The target surface covered by this binder has two parts. One is a loop rich in lysine and arginine. The other is a neighboring helix, where a small hydrophobic patch lies among charged side chains. Both belong to the Activator of Hsp90 ATPase homologue 1/2-like C-terminal domain-containing protein from Pseudoclavibacter.

Target sequence: MFTPSIDISVRIKAPAELIWQALVDEDLRELWWADSEFKTKRGAKITARSLRPGKKKPRITTGNITKIDAPEELHFTWKTKSGDFETDVVLIVVQQKDKKSKVRVLEQGFPRGDYAEIHVAKYRDGWREHLLQLQELFEDGPGRKLATNSLKNA

The starting design is an 87-residue minibinder: GREEIRRAFREVVKEVERKHMTGDDDSEEDDRAYETVELLAFAYAILEMRAEAERLGRRLSEEEEQAIIDAAKARLAELVLAHVASQ

Folding the sequences together gives this model.
């Protein structure tokens, strides 16, 4: 039986603790998840605004943080403002080696039915874009300096 | 095959855009129309991915799938911008 869900990952050349800082620090987060707004506190509202090609106004997606297991997991609900359903998201940071981590996004709760695959494809595309930007942050962006400094001090 | 699917995609997206987009970014009707056209773009990307996998006799790689999705998103952007410019 097909269960519509997302499970995608990227590998990032950085310690998990630095990647977690890029998630919870608002200034660092802006570099890979632009226009997201939340405090890393259970129950806090999370709001993200994303570019819509050809449109002036952003798509607004909101949710609430349901669990924080720092420095590894962030759990939240997720719903596009104009959408008809709400999902549950888990963002997971796992250190695999001293200089290498895996970041994983799991999402469940998509409506079953004829359009499930389409909703999943659309949402997966959005998360994949953010995960690649996070990866780039540490490989070619400002986070590279942070990762390099951390390795010197470790 | 693939060319027919791509042509059908363009025609359907144009028709939905023409009927549903008003050019008023603040309206609920425009938001719903945009989401409808976007979902159609992803639906046609899925159909194209299936047709290509059948043609090749294998599953597509993630890179191959992403290329098809990116092309669909580019066509969506092109159609939306053209519609707005015609208002």
């Amino acid at each position: 039986m097909f269960t519509p869900s997302i499970d995608i990952s990227v590998r990032i050349k950085a310690p998990a603790e630095l990647i977690w800082q890029a998630l919870v620090d608002e200034d660092l987060r802006e570099l890979w998840w632009a226009d997201s707004e939340f405090k890393t506190k259970r129950g806090a509202k999370i709001t993200a605004r994303s570019l819509r090609p050809g449109k002036k106004k952003p798509r607004i997606t909101t949710g609430n943080i349901t669990k924080i297991d720092a420095p590894e997991e962030l759990h939240f609900t997720w719903k596009t403002k104009s959408g008809d359903f709400e999902t549950d998201v888990v963002l997971i940071v796992v250190q695999q080696k001293d200089k290498k981590s895996k970041v994983r996004v799991l999402e469940q709760g998509f409506p079953r039915g004829d359009y499930a695959e389409i909703h999943v494809a659309k949402y997966r595309d959005g998360w994949r874009e953010h995960l690649l930007q996070l990866q780039e942050l540490f490989e070619d962006g400002p986070g590279r300096k942070l990762a390099t400094n951390s390795l010197k001090n470790a | 095959g693939r060319e027919e699917i791509r042509r059908a995609f363009r025609e359907v997206v144009k028709e939905v855009e023409r009927k549903h987009m008003t050019g008023d970014d603040d309206s609920e009707e425009d938001d719903r129309a945009y989401e409808t056209v976007e979902l159609l773009a992803f639906a046609y990307a899925i159909l194209e991915m299936r047709a290509e996998a059948e043609r090749l006799g294998r599953r597509l790689s993630e890179e191959e799938e992403q290329a098809i999705i990116d092309a669909a998103k580019a066509r969506l952007a092109e159609l939306v911008l053209a519609h707005v410019a015609s208002q």

The binder meets the basic loop with aspartates in and just before its second helix. That helix continues across the hydrophobic patch, while the third helix touches both parts of the site. All structures and effects on binding here are computed predictions, not measurements. Each variant is compared with the parent sequence, meaning the best design so far.

The first variant is Y34L/K73H. Binder Tyr34, in the second helix, lies against target Arg52 and Lys55 and hydrogen-bonds to the backbone of Pro53. Binder Lys73, in the third, forms a salt bridge with target Asp125. The variant scores far below the parent sequence and has no reliable predicted pose. Leucine lacks the hydroxyl, and histidine is shorter than lysine and usually neutral, so either replacement could be responsible.

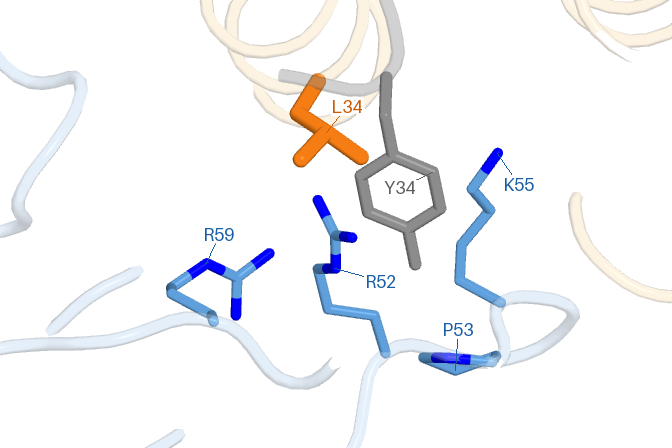
Y34L overlaid on the parent pose, with the old side chain gray, the new one orange, and target Arg52, Pro53, Lys55 and Arg59 blue. Each close-up shows one of several predicted models, with close polar atoms joined by dashes; the text goes by what most predictions agree on, which may be fewer bonds.

I46F enlarges a second-helix residue that rests on target Glu117, Ile118 and Ala121. It scores below the parent sequence. The ring touches target Asp114 in place of Ala121, and the binder shifts. Some new contacts form, but binder Asp25 loses its salt bridge and backbone hydrogen bonds to the basic loop. Extra bulk at one end of the interface seems to disturb the other.

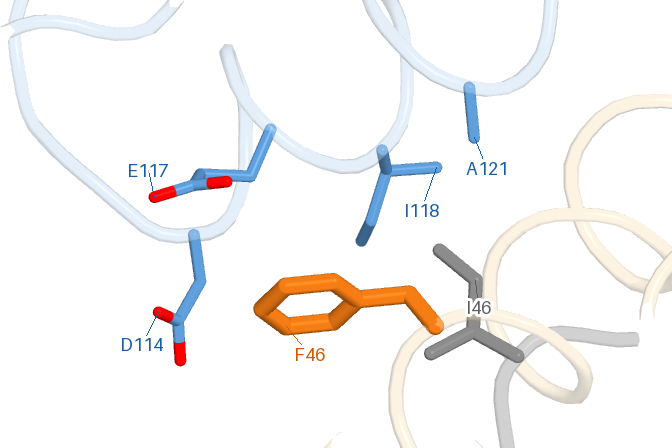
I46F beside target Asp114, Glu117, Ile118 and Ala121.

In L39N/F42Q, two second-helix side chains become amides. Leu39 contacts target Ile118 and His119, and Phe42 covers target Ala121, Lys122 and Asp125. The pair scores far below the parent sequence, and the binder cannot be placed with confidence. Amides are costly to bury without hydrogen-bond partners, which probably makes them a poor match for this patch.

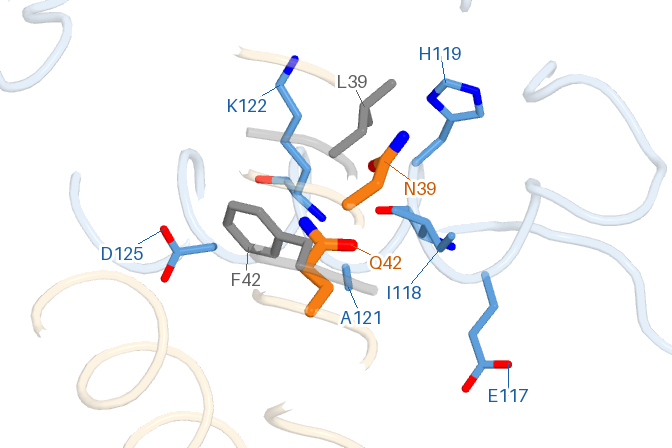
L39N/F42Q on the parent pose, near target Ile118, His119, Ala121, Lys122 and Asp125.

D31S changes a single residue early in the second helix, an aspartate paired with target Arg52. The result falls far below the parent sequence, with no dependable pose. Serine is polar but uncharged, so this salt bridge may be an anchor for the whole binder.

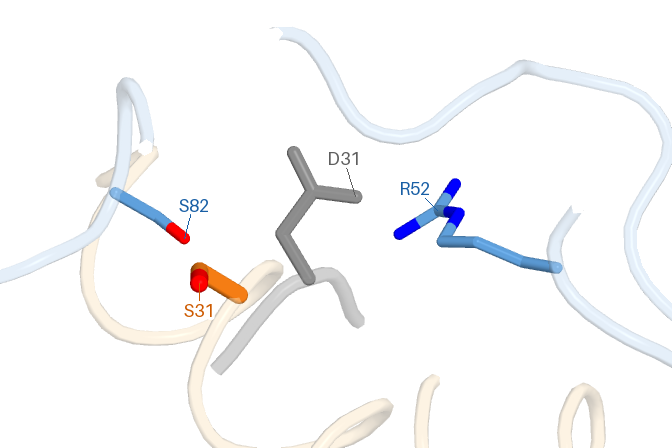
D31S on the parent pose, with target Arg52 and Ser82.

Y34I/F42D replaces two binder rings, Tyr34 on the target's basic loop and Phe42 on its helix. This variant scores far below the parent sequence, and its placement is uncertain. Isoleucine cannot make tyrosine's hydrogen bond, and the new aspartate may repel target Asp125, but the two effects cannot be separated.

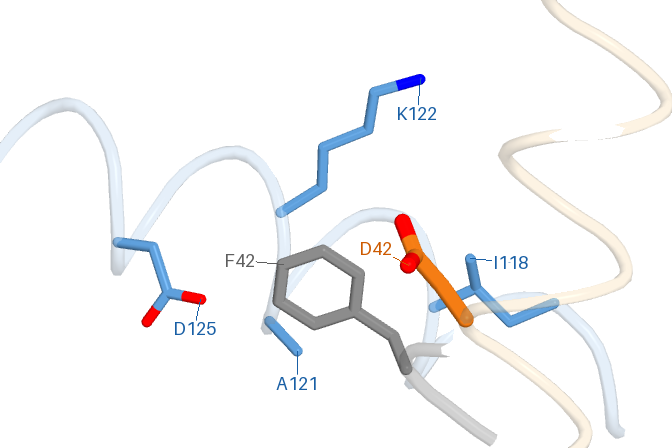
F42D with target Ile118, Ala121, Lys122 and Asp125.

Binder Arg50, in the second helix, pairs with target Glu117, and R50K exchanges it for lysine. The variant scores about level with the parent sequence and is not kept. Lysine makes the same salt bridge, suggesting that either positive group can serve here.

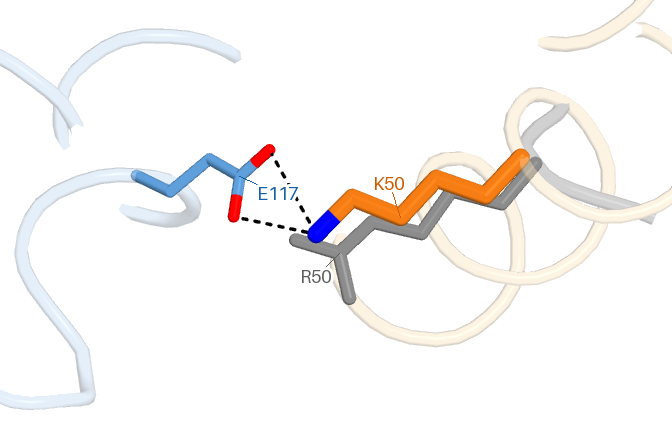
R50K opposite target Glu117.

L39Q/K73Y alters the binder leucine on target Ile118 and His119, along with the lysine paired with target Asp125. It lands far below the parent sequence, without a trustworthy pose. Lost hydrophobic contact, lost charge pairing or both could account for this.

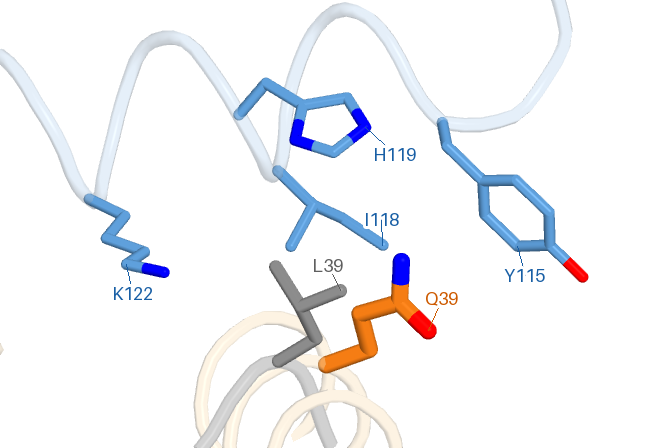
L39Q on the parent pose, among target Tyr115, Ile118, His119 and Lys122.

Next is E35L/Q66E. Glu35, in the binder's second helix, only grazes target Ser82, while Gln66, in the third, hydrogen-bonds to target Asp125 and Arg128. The variant scores far below the parent sequence, and no convincing complex emerges. Glutamate gives up glutamine's donor group and may repel Asp125, while leucine removes a negative charge near a basic surface.

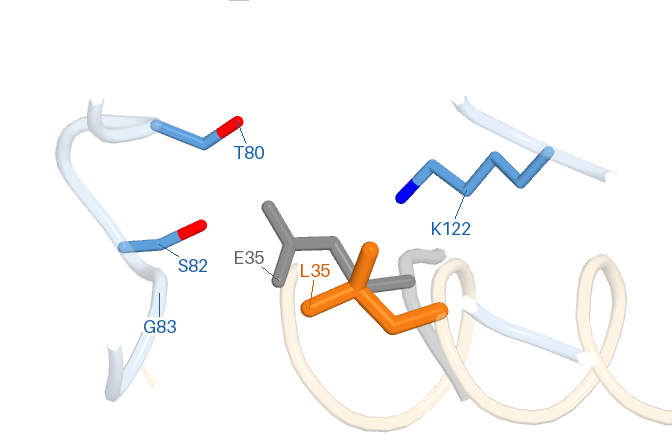
E35L on the parent pose, near target Thr80, Ser82, Gly83 and Lys122.

R75M replaces a third-helix arginine that has no lasting contact with the target. It scores above the parent sequence and is carried forward. Methionine makes no lasting contact either, so the interface does not explain the gain, which might arise within the binder's own fold.

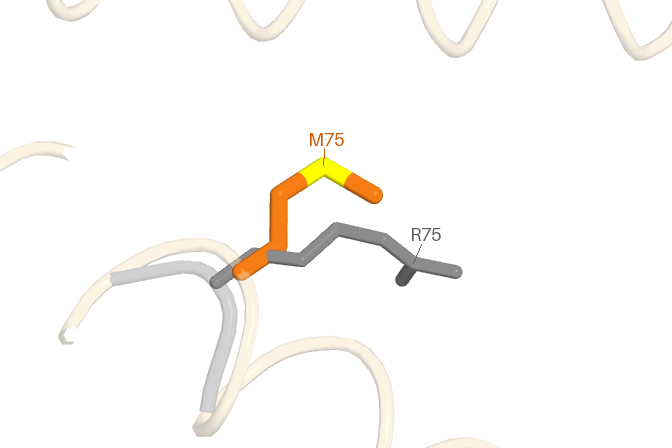
R75M, with no target residue close enough to draw.

E35D/L39Q changes two second-helix residues. In the updated parent sequence, Glu35 is modelled bridging to target Arg59 and Lys122 and hydrogen-bonding to Ser82, while Leu39 still meets target Ile118 and His119. The variant scores far below this parent. Binder Asp35 pairs with target Arg52 and Arg59, Gln39 merely brushes target Ile118, and contacts along the basic loop rearrange. Poorer coverage of the hydrophobic patch would fit the earlier polar replacements of Leu39, though the shorter acid may also contribute.

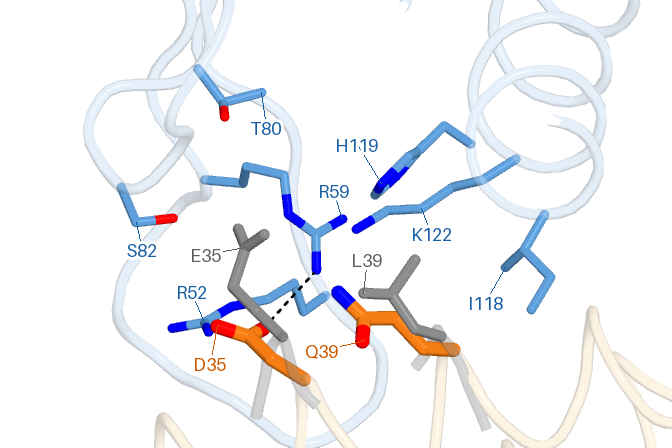
E35D/L39Q with target Arg52, Arg59, Ser82, Ile118, His119 and Lys122.

V16I/K19E lies in the binder's first helix, where neither residue steadily touches the target. Scoring above the parent sequence, it takes over that role. The new side chains also stay off the target, and binder Glu35 loses its hydrogen bond to target Ser82. The contacts offer no explanation, although a more negative binder may suit this basic site.

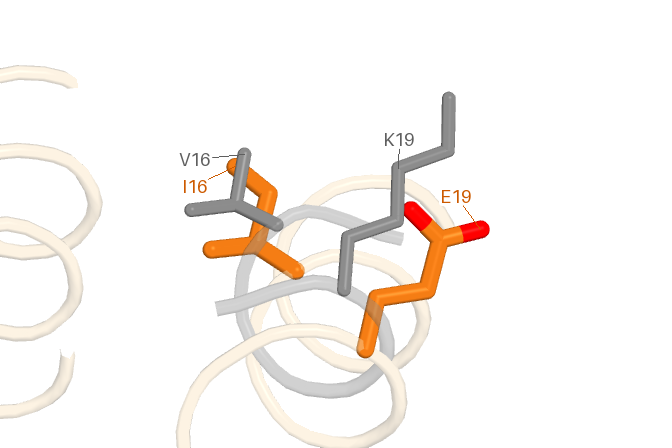
V16I/K19E, with no target residue in drawing range.

K14L puts leucine in place of another first-helix residue without a regular target partner. It scores about the same as the parent sequence, which is retained. The leucine finds no partner either, and binder Lys73 stops packing against target Asp125 at little apparent cost.

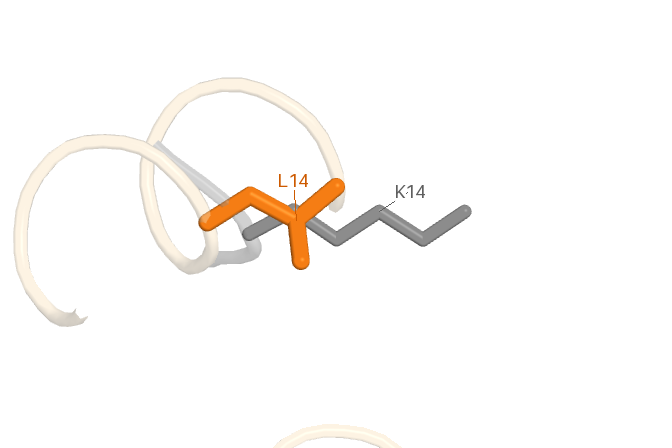
K14L, with no target residue near enough to show.

D24N/D26A removes two charges from the binder's loop. Asp24 has no consistent target contact, whereas Asp26 forms a salt bridge with target Lys57. Together the replacements score far below the parent sequence. Neither new residue engages the target, and binder Asp25 between them loses its contacts with target Lys55 and the backbone of Lys56. The acids may both attract the basic loop and hold their neighbor in position.

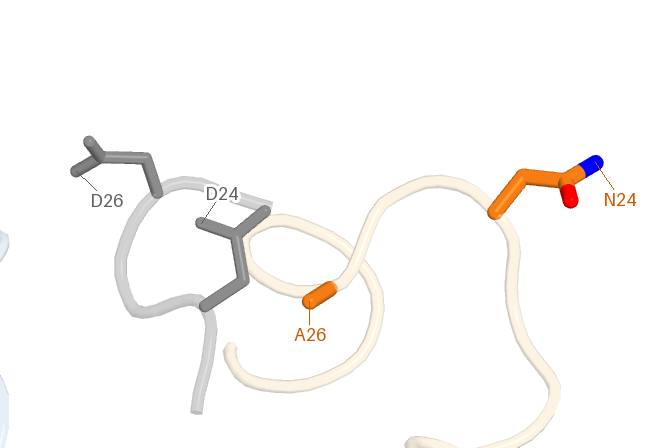
D24N/D26A, with the old binder laid onto the new pose and no target residue in range.

K14L/R32K combines the Lys14 replacement with one in the second helix; neither original residue keeps contact with the target. The combination scores above the parent sequence, and both replacements are kept. Neither adds a contact, and binder Lys73 again loses its packing on target Asp125. Since K14L alone made little difference, R32K appears to supply the gain, by itself or together with Leu14, for reasons the contacts do not reveal.

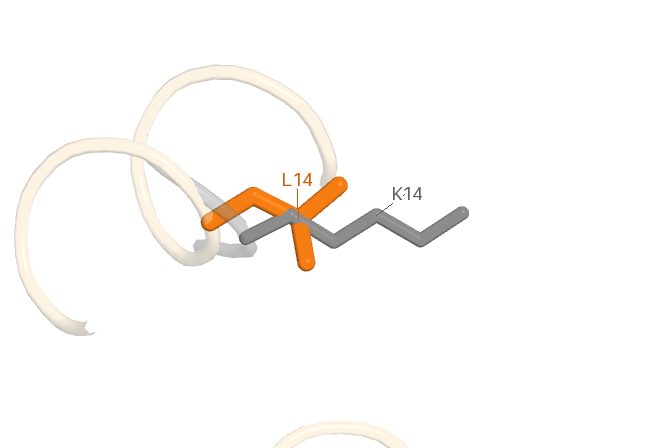
The K14L replacement, with no target residue close enough to appear.

D31W/Q66E replaces binder Asp31, now paired with both Arg52 and Lys57 of the target, and Gln66, which hydrogen-bonds to target Asp125 and Arg128. The variant comes out far below the parent sequence, with no credible pose. Tryptophan, like serine, removes the charge at position 31. That loss could be sufficient, so the effect of Q66E itself remains unknown.

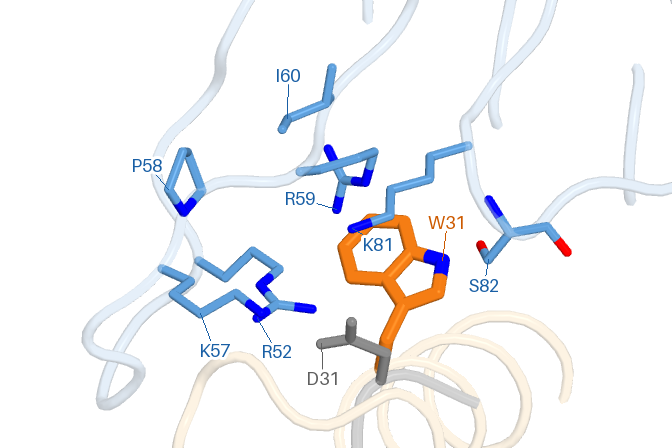
D31W on the parent pose, near target Arg52, Lys57, Arg59 and Ser82.

In M21L/D26F, both positions belong to the binder's loop. Met21 leans on target Lys55, and Asp26 now rests against target Lys57. This pair scores far below the parent sequence. Neither new side chain holds a target contact, although binder Lys73 regains its packing on target Asp125. Methionine's reach and aspartate's charge may suit these lysines better than a branched chain and a ring.

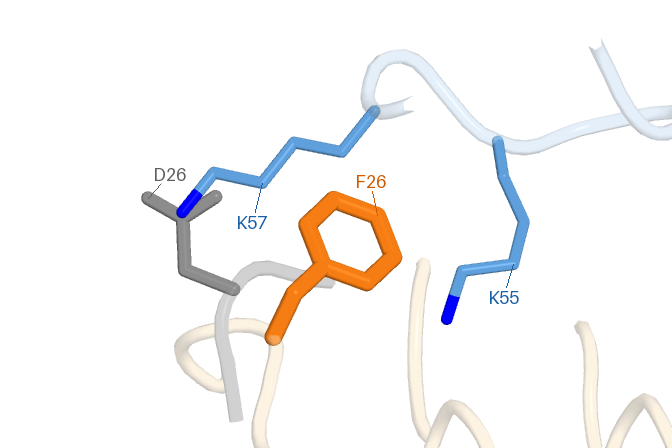
D26F with target Lys55 and Lys57.

M21D/D30Q changes two binder partners of target Lys55: Met21 lies against it, and second-helix Asp30 forms a salt bridge with it. The variant scores far below the parent sequence. Asp21 makes no steady contact and Gln30 scarcely reaches the lysine, while binder Lys73 again settles against target Asp125. An acid added at one position evidently does not make up for the packing and charge pairing removed.

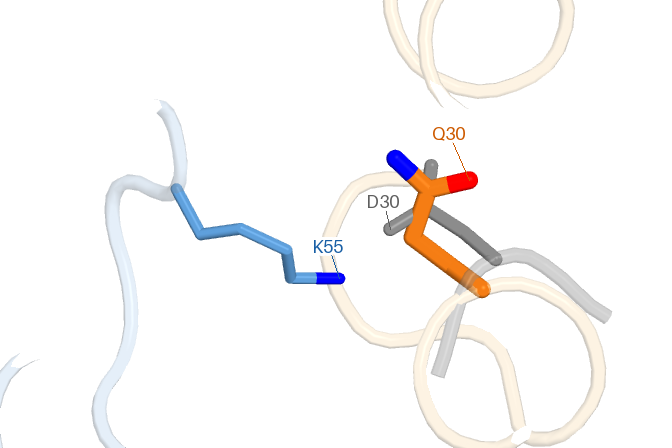
D30Q beside target Lys55.

D31N/E35A neutralizes two second-helix acids, Asp31 bridging to target Arg52 and Lys57, and Glu35 to target Arg59 and Lys122. It scores far below the parent sequence, and the binder's position becomes uncertain. Asparagine keeps roughly the shape of aspartate, so the result is consistent with a need for charge at position 31, though E35A may share the responsibility.

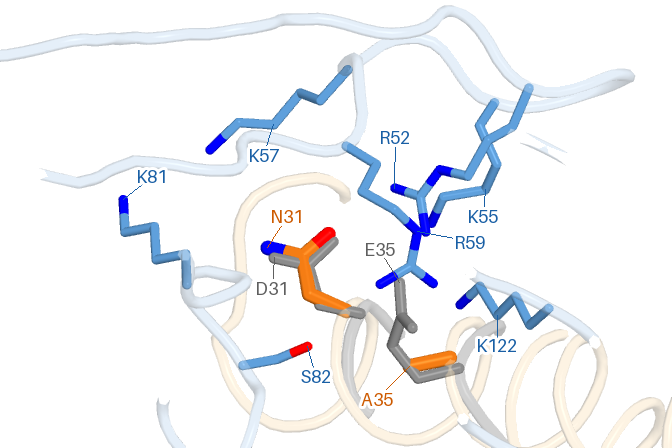
D31N/E35A with target Arg52, Lys55, Lys57, Arg59 and Lys122.

The best design overall is K14L/V16I/K19E/R32K/R75M. It scores far above the starting design and has a confidently predicted interface.

Final sequence: GREEIRRAFREVVLEIEREHMTGDDDSEEDDKAYETVELLAFAYAILEMRAEAERLGRRLSEEEEQAIIDAAKAMLAELVLAHVASQ

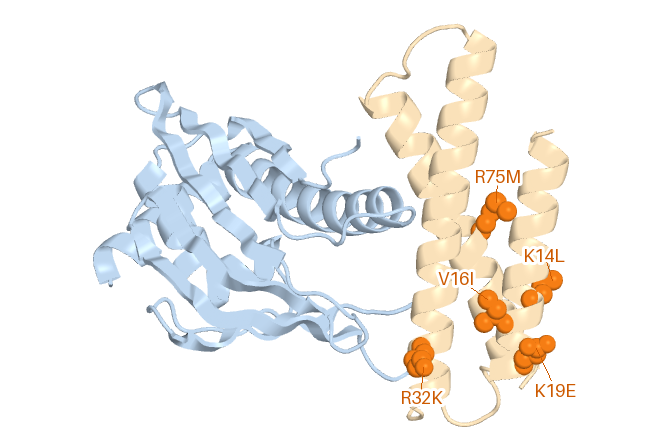
The final complex, with the target pale blue, the binder pale orange, and side chains that differ from the start as orange spheres.

Against the target's basic residues, the predictions favor a binder with well-placed acids. Asp31, facing target Arg52 and Lys57, has the clearest support because it was replaced alone. Paired replacements also argue for keeping Asp26 near target Lys57, Asp30 at Lys55, and Glu35 at Arg59 and Lys122. Binder Asp25 and Glu38 join this network but were not tested. Binder Met21 and Tyr34 add nonpolar contact along the basic side chains.

On the target helix, the predictions favor hydrophobic Leu39, Phe42 and Ile46 over the patch around target Ile118 and Ala121. Polar binder residues border them: arginine or lysine at position 50 for target Glu117, Gln66 for Asp125 and Arg128, and Lys73 for Asp125 and Glu129. Apart from positions 46 and 50, this evidence comes from paired replacements.

The changes to avoid are neutralizing the interface acids, making the hydrophobic face polar, and placing a bulky ring at position 46. Every predicted gain comes from positions with no steady target contact, so the favored course is to preserve the contacting side chains and vary those around them.